The target was gamma-glutamylcyclotransferase from Flavobacteriaceae, possibly a single domain of it.

Target sequence: MQYLFTYGTLQNHEIQNHVFGRRLHGSRDILEAFRFSSEKIMGRYLVVEETKNTSDQIEGVVYELQQNELAMADQYEGEAYKKIEVSLKSGKIAWVYTKA

Starting nanobody, numbered sequentially: QVQLVESGGGLVQAGGSLRLSCAASGRTSSIYIIGWFRQAPGKEREIVGAIHWIIGLTYYADSVRGRVTISRDYAQNTVYLQMNSLKPEDTAVYYCAASERAGPFGVLYEEDAKYWGQGTQVTVSS

Predicted complex (target, then binder):
Amino acid sequence: MQYLFTYGTLQNHEIQNHVFGRRLHGSRDILEAFRFSSEKIMGRYLVVEETKNTSDQIEGVVYELQQNELAMADQYEGEAYKKIEVSLKSGKIAWVYTKA
Amino acid sequence: QVQLVESGGGLVQAGGSLRLSCAASGRTSSIYIIGWFRQAPGKEREIVGAIHWIIGLTYYADSVRGRVTISRDYAQNTVYLQMNSLKPEDTAVYYCAASERAGPFGVLYEEDAKYWGQGTQVTVSS
């Protein structure tokens, strides 16, 4: 079992059904020392990016996933993104997608 | 495995409107994003806008914001680009493109666009 912290479209239940074949149950959590990217495409943020300032915070939802489901998330997010392991404010260790 | 066919291009007067269609066929269940690019003569191809196929979330390039609307028809596997208040600088070949990837915010990158239509010409006269 692995945790995935989400801040985008994977929080949508229709997307979850398409990607994982099930609706996920998650908990609200906070990713510290990250902000939404300063670069946008057509008014839409690209990703989150790490900062050195713990007052920079991203609110999101953390989900518990099976290993095969993490691979399904990788396919949905795509190769322009990579996942890194982070500590959330709750103390959970989770994956988060950032720009590759 | 996925074919995209654009239609609806043509000649239009400045200030006019035009609706382009992109019909998708084949194994379309793998598609998350469908969008539109355009390429004017002598210029690089640029994004116009895109729609998340599943949730209907749209976005538009700043150069066309407020003048275009992207929508879809589930039953016909078709995406539309409604263009209003057309300007001569909108003259270009318009391409439909699709991606099997969405990213955290559903942004369509040209390099992620796996499937492309052949394009349809839009010419806006002054």
């Amino acid at each position: 079992m692995q945790y995935l912290f989400t801040y985008g479209t994977l929080q949508n239940h229709e997307i979850q059904n398409h990607v994982f074949g099930r609706r996920l149950h998650g908990s609200r959590d906070i990713l510290e020392a990250f902000r939404f990217s300063s670069e946008k495409i057509m008014g839409r943020y690209l990703v989150v990016e790490e900062t050195k300032n713990t007052s920079d915070q991203i609110e999101g939802v953390v989900y518990e996933l099976q290993q095969n489901e993490l691979a399904m998330a990788d396919q949905y997010e795509g190769e322009a993104y990579k996942k890194i392991e982070v500590s959330l404010k709750s103390g959970k260790i989770a994956w988060v997608y950032t720009k590759a | 495995q996925v074919q995209l066919v654009e239609s609806g291009g043509g000649l239009v007067q400045a200030g006019g409107s035009l609706r382009l269609s992109c019909a998708a066929s084949g194994r379309t269940s793998s598609i998350y994003i469908i969008g539109w690019f355009r390429q004017a003569p002598g210029k690089e191809r640029e994004i116009v806008g895109a729609i998340h196929w599943i949730i209907g979330l749209t976005y538009y390039a700043d150069s066309v914001r407020g003048r275009v609307t992207i929508s879809r028809d589930y039953a016909q596997n078709t995406v539309y680009l409604q263009m209003n208040s057309l300007k001569p600088e909108d003259t270009a070949v318009y391409y439909c493109a699709a991606s099997e990837r969405a990213g955290p915010f559903g942004v369509l990158y040209e390099e992620d666009a796996k499937y492309w239509g052949q394009g349809t010409q839009v010419t806006v006269s002054s």

All structures here were modeled, so every effect on binding is a prediction rather than a measurement.

The first step combined L57→P in CDR2 with P104→R and V107→W in CDR3. L57 had rested on target R44, V107 on target I41, R44 and L46, and P104 on target Y7, E77 and Y81, with backbone hydrogen bonds to T9. Predicted binding dropped sharply. No reliable pose emerged, perhaps because arginine and tryptophan overfilled sites that had held compact residues.

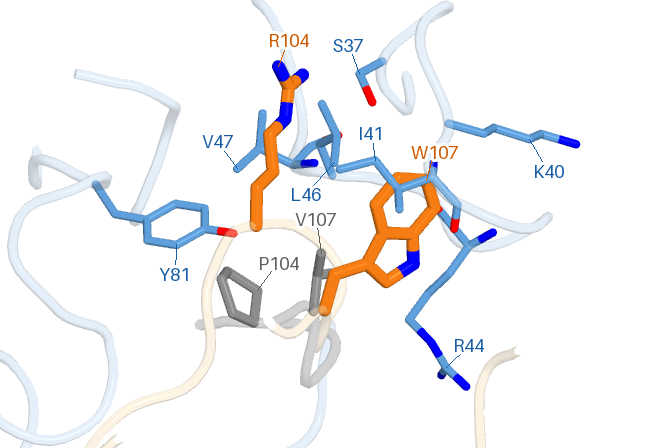
P104→R and V107→W overlaid on the earlier pose near target I41, R44, L46 and Y81, with old side chains gray, new ones orange and target residues blue. Here and below, any dashes link polar atoms that lie close in one sampled model; some don't hold up in repeat predictions, and the text doesn't count them.

Again from the starting design came Y32→F in CDR1, R101→S and V107→F. Y32 had touched target Y76, R101 target G78, and V107 the target's I41, R44 and L46. This binder outperformed the start in the model and became the working design. F32 reached target H18 and V19 as well as Y76, F107 lay on target I41 and M42, and S101 only grazed the target. Broader nonpolar contact at 32 may have helped, though no change was isolated.

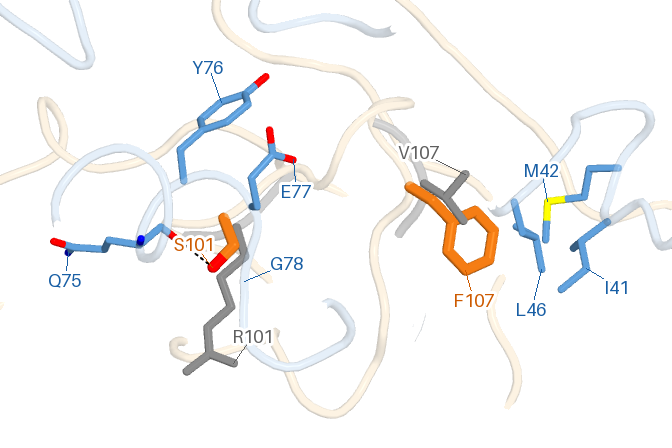
R101→S and V107→F with target I41, M42 and Q75 through G78.

Next were Y59→N in CDR2, S101→P and G103→N. Y59 had leaned on target M42 and S101 had brushed target Q75 through G78, while G103's backbone hydrogen-bonded to target T9, Y76 and E77. My read was a probable large loss in predicted affinity. The model could not place the binder convincingly. Glycine allows close backbone approach, which asparagine may have blocked, and proline could have distorted the same loop.

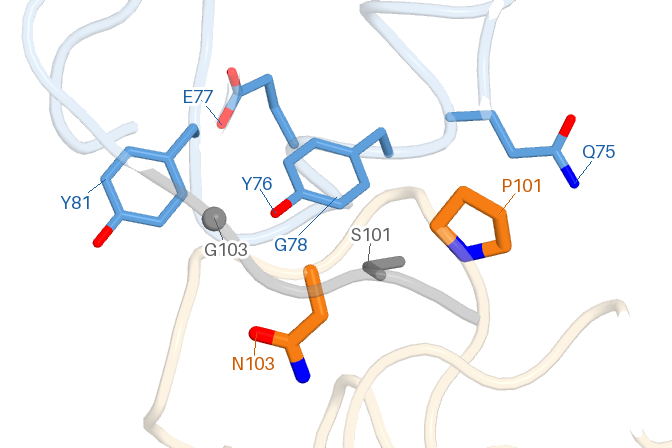
G103→N and S101→P overlaid on the earlier pose beside target Y76, E77 and G78.

F107→L and Y109→R followed, both in CDR3. F107 had covered target I41 and M42, and Y109 had touched target A80 and hydrogen-bonded to Y81. The binder was predicted to bind more strongly and became the working design. L107 settled on target R44 and L46, R109 on target I41 and L46, and binder F105 gained target V47, although binder L57 and T58 loosened from target R44. Arginine's long aliphatic stem can cover nonpolar residues, so I suspect improved packing around target L46.

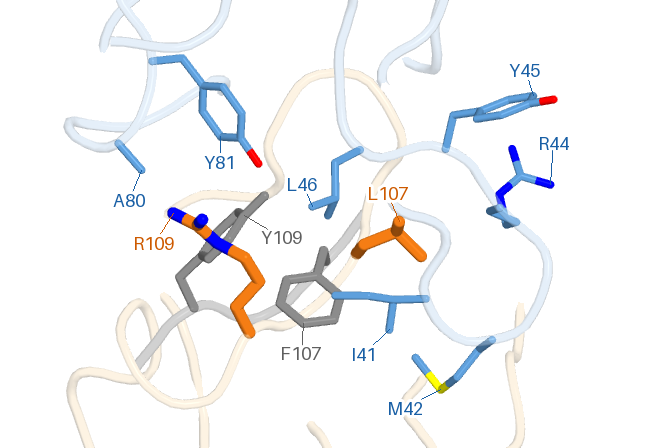
Y109→R and F107→L among target I41, M42, R44, L46 and Y81.

The fifth step made F32→V, I54→L, I55→T and Y59→E. F32 had contacted target H18, V19 and Y76, the CDR2 isoleucines the target helix around E14 and I15, and Y59 target M42 and R44, hydrogen-bonding to the latter. Computed binding fell steeply. With no trustworthy pose, I could only infer that losing nonpolar surface cost more than a glutamate near target R44 could repay.

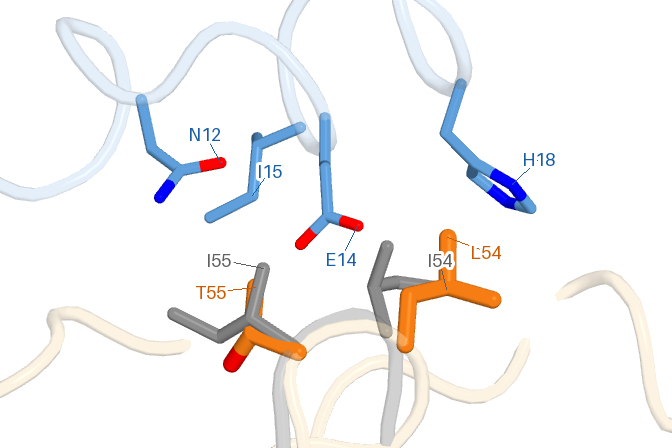
I54→L and I55→T overlaid on the earlier pose against target E14, I15 and H18.

Then came H52→E, Y59→W and S101→Y. H52, in CDR2, had packed against target I15 and hydrogen-bonded to Y76. Y59 had held target M42 and R44, and S101 had made only glancing contact. The variant badly underperformed the working design in the prediction. It had no dependable pose. A carboxylate may have sat poorly against target I15, or the larger rings may have lacked room.

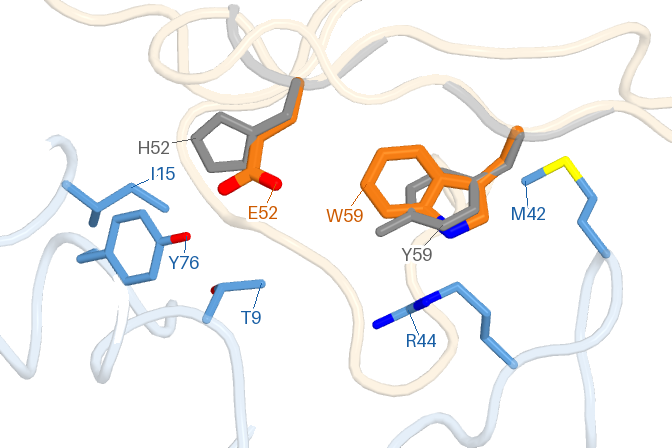
Y59→W and H52→E overlaid on the earlier pose near target I15, M42, R44 and Y76.

A102→I, P104→Y and L107→W all enlarged CDR3 residues. A102 had met target Y76 through packing and a backbone hydrogen bond, P104 had nestled among target Y7, V47 and Y81, and L107 had touched target R44 and L46. I read this as a likely major loss of modeled affinity. No convincing complex formed, suggesting that the loop had little space for added bulk.

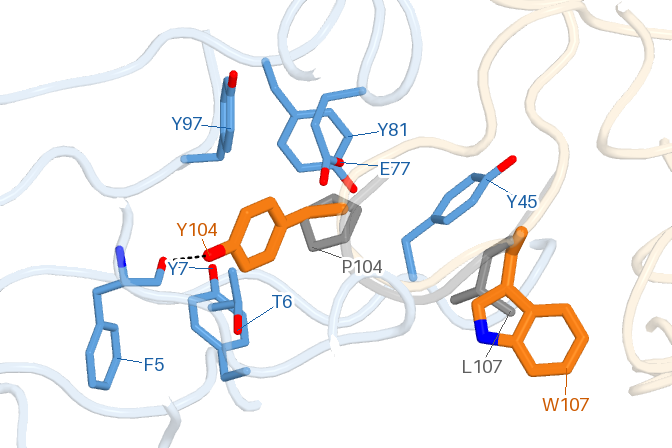
P104→Y and L107→W with target Y7, Y45, E77 and Y81.

The eighth step brought G103→R, F105→L and R109→K. G103 had bonded backbone to backbone with target E77, F105 had occupied a site formed by target Y7, G8, F36, Y45, L46 and V47, and R109 had lain on target I41 and L46. This binder was expected to bind far more weakly than the working design. Its placement was uncertain. I suspected arginine at 103, since the other changes were comparatively conservative.

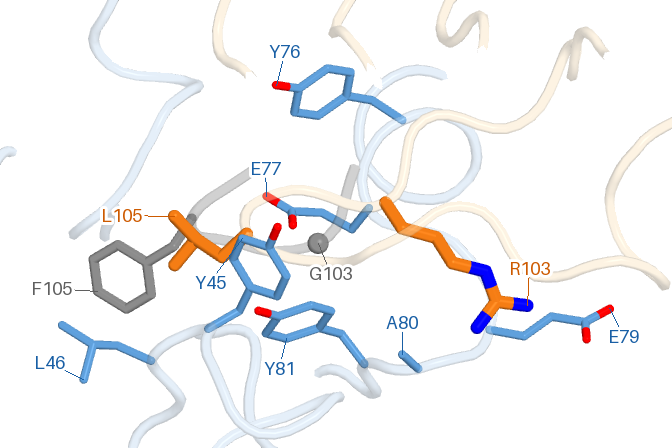
F105→L and G103→R near target Y45, L46, Y76 and E77.

I54→M, S101→L and A102→L came next. I54 had rested on target E14, I15 and H18, S101 had skimmed target Q75 through G78, and A102 had sat against target Y76. Predicted binding dropped a long way. Again there was no credible pose, and a larger residue at 102 may have pushed the loop backbone away from target Y76.

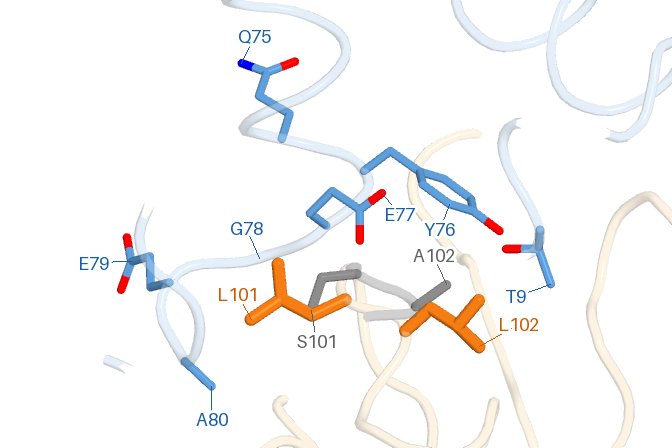
A102→L and S101→L overlaid on the earlier pose beside target Q75 through G78.

The tenth step combined F32→Y, Y59→A, F105→L and L107→P. F32 had touched target H18, V19 and Y76, Y59 target M42 and R44, F105 the site around target Y7 and F36, and L107 target R44 and L46. In the model this outperformed the working design and replaced it. Y32 gave up target H18, A59 kept its neighbors without the hydrogen bond, L105 lost target G8 and V47, and P107 retained R44 and L46. These thinner contacts did not explain the gain, though proline may have stiffened CDR3 usefully. Leucine was evidently acceptable at 105, strengthening my suspicion of G103→R in step eight.

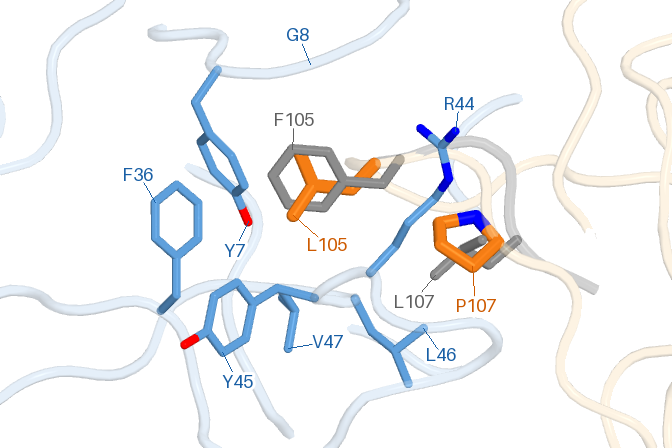
F105→L and L107→P with target Y7, F36, R44, Y45 and L46.

Y32→W, T58→S, E100→W and A102→F followed. Y32 had packed against target V19 and Y76 and A102 against Y76, while T58 and E100 had just brushed target R44 and Q75, respectively. My read was a probable heavy loss in computed affinity. The pose was unresolved, plausibly because the new rings crowded target Y76.

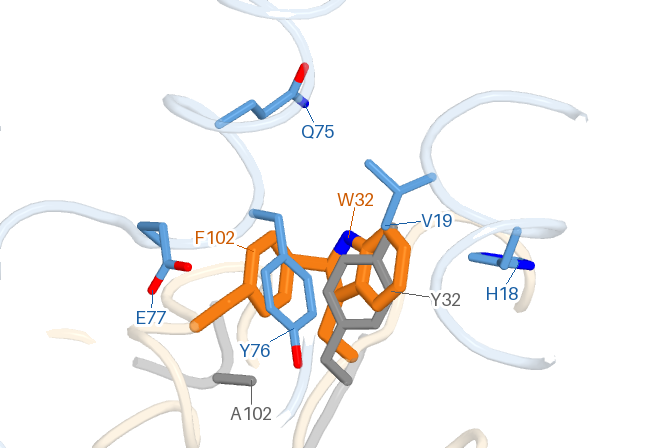
A102→F and Y32→W around target V19, Q75 and Y76.

The next step made S29→G in CDR1, I54→S, S101→T and G103→R. S29 and S101 had been marginal contacts, whereas I54 had covered target E14 and H18 and G103 had hydrogen-bonded to target E77. The binder was predicted to bind much more weakly. It had no reliable pose. Serine would have stripped packing from the target helix, and replacing G103 again accompanied a collapse.

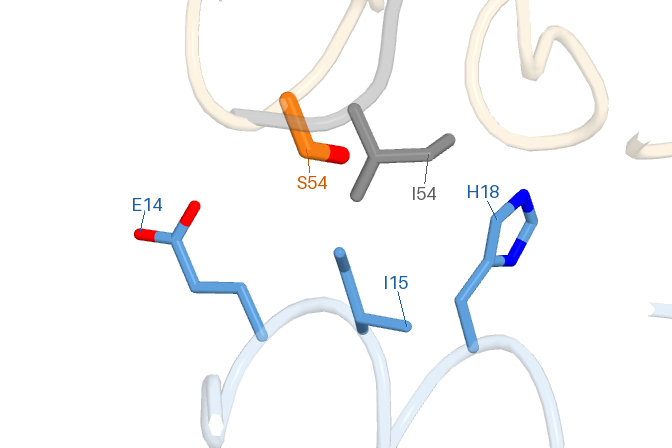
I54→S beside target E14, I15 and H18.

Y32→S and P104→T were then paired. Y32 had lain on target V19 and Y76, and P104 on target Y7, E77 and Y81, with a backbone bond to T9. Modeled binding fell markedly. S32 scarcely reached target Y76, while T104 added hydrogen bonds to target T9, E77 and Y81. Those bonds apparently could not make up for losing the aromatic ring, proline's rigidity, or both.

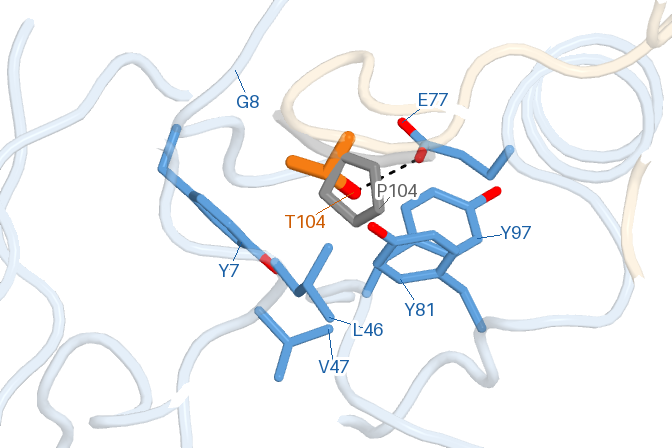
P104→T among target Y7, E77 and Y81.

A59→Y, L105→F and R109→Y restored starting residues. A59 had touched target M42 and R44, L105 target Y7, F36, Y45 and L46, and R109 target I41 and L46. The variant was predicted to underperform the working design by a wide margin. Y59 kept the same partners and F105 added target G8, but Y109 only grazed target I41, L46 and Y81, and binder P107 lost target R44. Looser packing along this part of CDR3 seemed the likeliest cause.

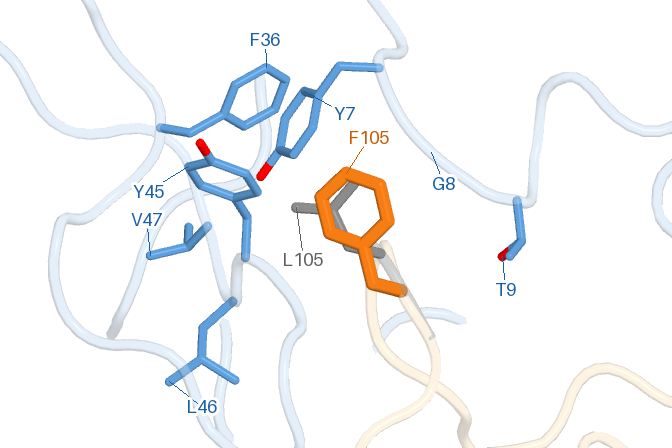
L105→F with target Y7, G8, F36, Y45 and L46.

Step fifteen made Y32→H and I55→F. Y32 had contacted target V19 and Y76, and I55 target E14 and I15. I read the result as a likely large loss in predicted affinity. No firm pose was found. Histidine may have been too polar beside target V19, or phenylalanine too bulky against the helix.

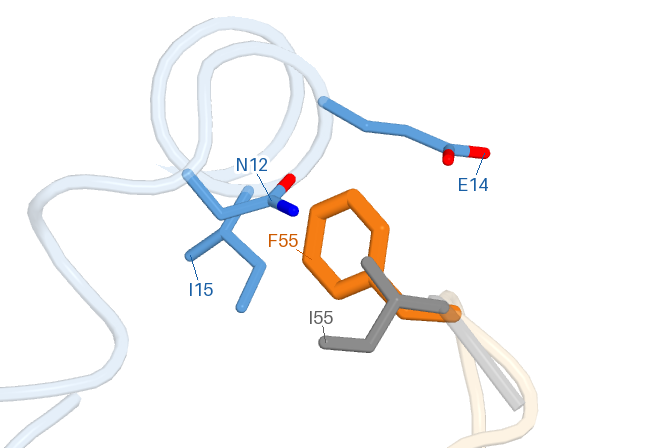
I55→F overlaid on the earlier pose near target N12, E14 and I15.

Then came Y32→F, A59→Y and E100→D. Y32 had rested on target V19 and Y76, A59 on target M42 and R44, and E100 had lightly touched target Q75. This binder was predicted to bind about as strongly as the working design, which was retained. F32 regained target H18, Y59 kept the same partners, and D100 made a backbone hydrogen bond to target Q75. Binder E111 also approached target E39, a possibly offsetting repulsion. Tyrosine seemed tolerable at 59, pointing to 105 or 109 for the loss in step fourteen.

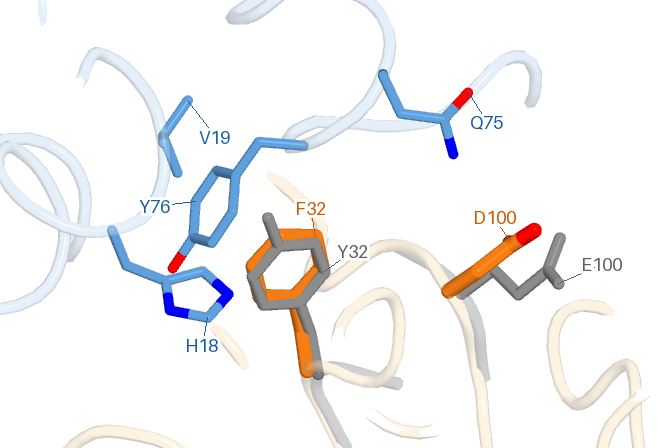
Y32→F and E100→D near target H18, V19, Q75 and Y76.

The best design was the one from step ten, carrying Y59→A, R101→S, F105→L, V107→P and Y109→R. Its interface was modeled with confidence, and its predicted binding far exceeded that of the start.

Final sequence: QVQLVESGGGLVQAGGSLRLSCAASGRTSSIYIIGWFRQAPGKEREIVGAIHWIIGLTAYADSVRGRVTISRDYAQNTVYLQMNSLKPEDTAVYYCAASESAGPLGPLREEDAKYWGQGTQVTVSS

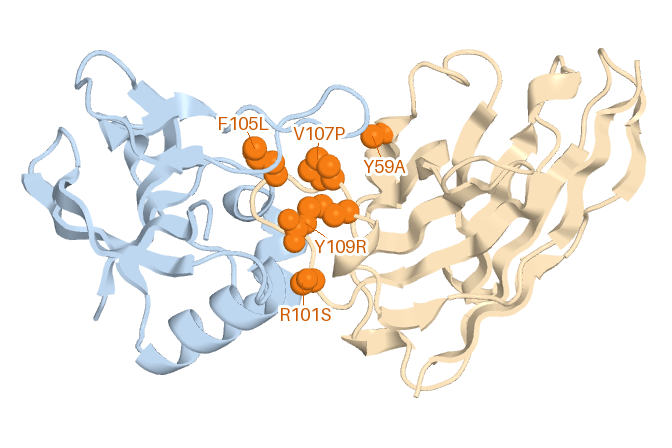
The final complex, with the target pale blue, the binder pale orange and side chains that differ from the start as orange spheres.

Since changes always came in groups, the preferences at individual positions remained inferences. The predictions favored a compact CDR3, with A102, G103 and P104 presenting their backbone to target Y76, E77 and T9. They favored nonpolar L105 against target Y7, F36, Y45 and L46, then P107 on target R44 and L46 and the long side chain of R109 across target I41 and L46. Outside CDR3, they favored tyrosine or phenylalanine at 32 against target V19 and Y76, H52 bonding to target Y76, and isoleucines at 54 and 55 on the target helix. Framework I47 stayed on target M42, and position 59 accepted alanine or tyrosine. The changes to avoid, on these predictions, were added bulk at 102 through 104, tryptophan at 107, and trading the packing at 32, 54 or 55 for small polar side chains.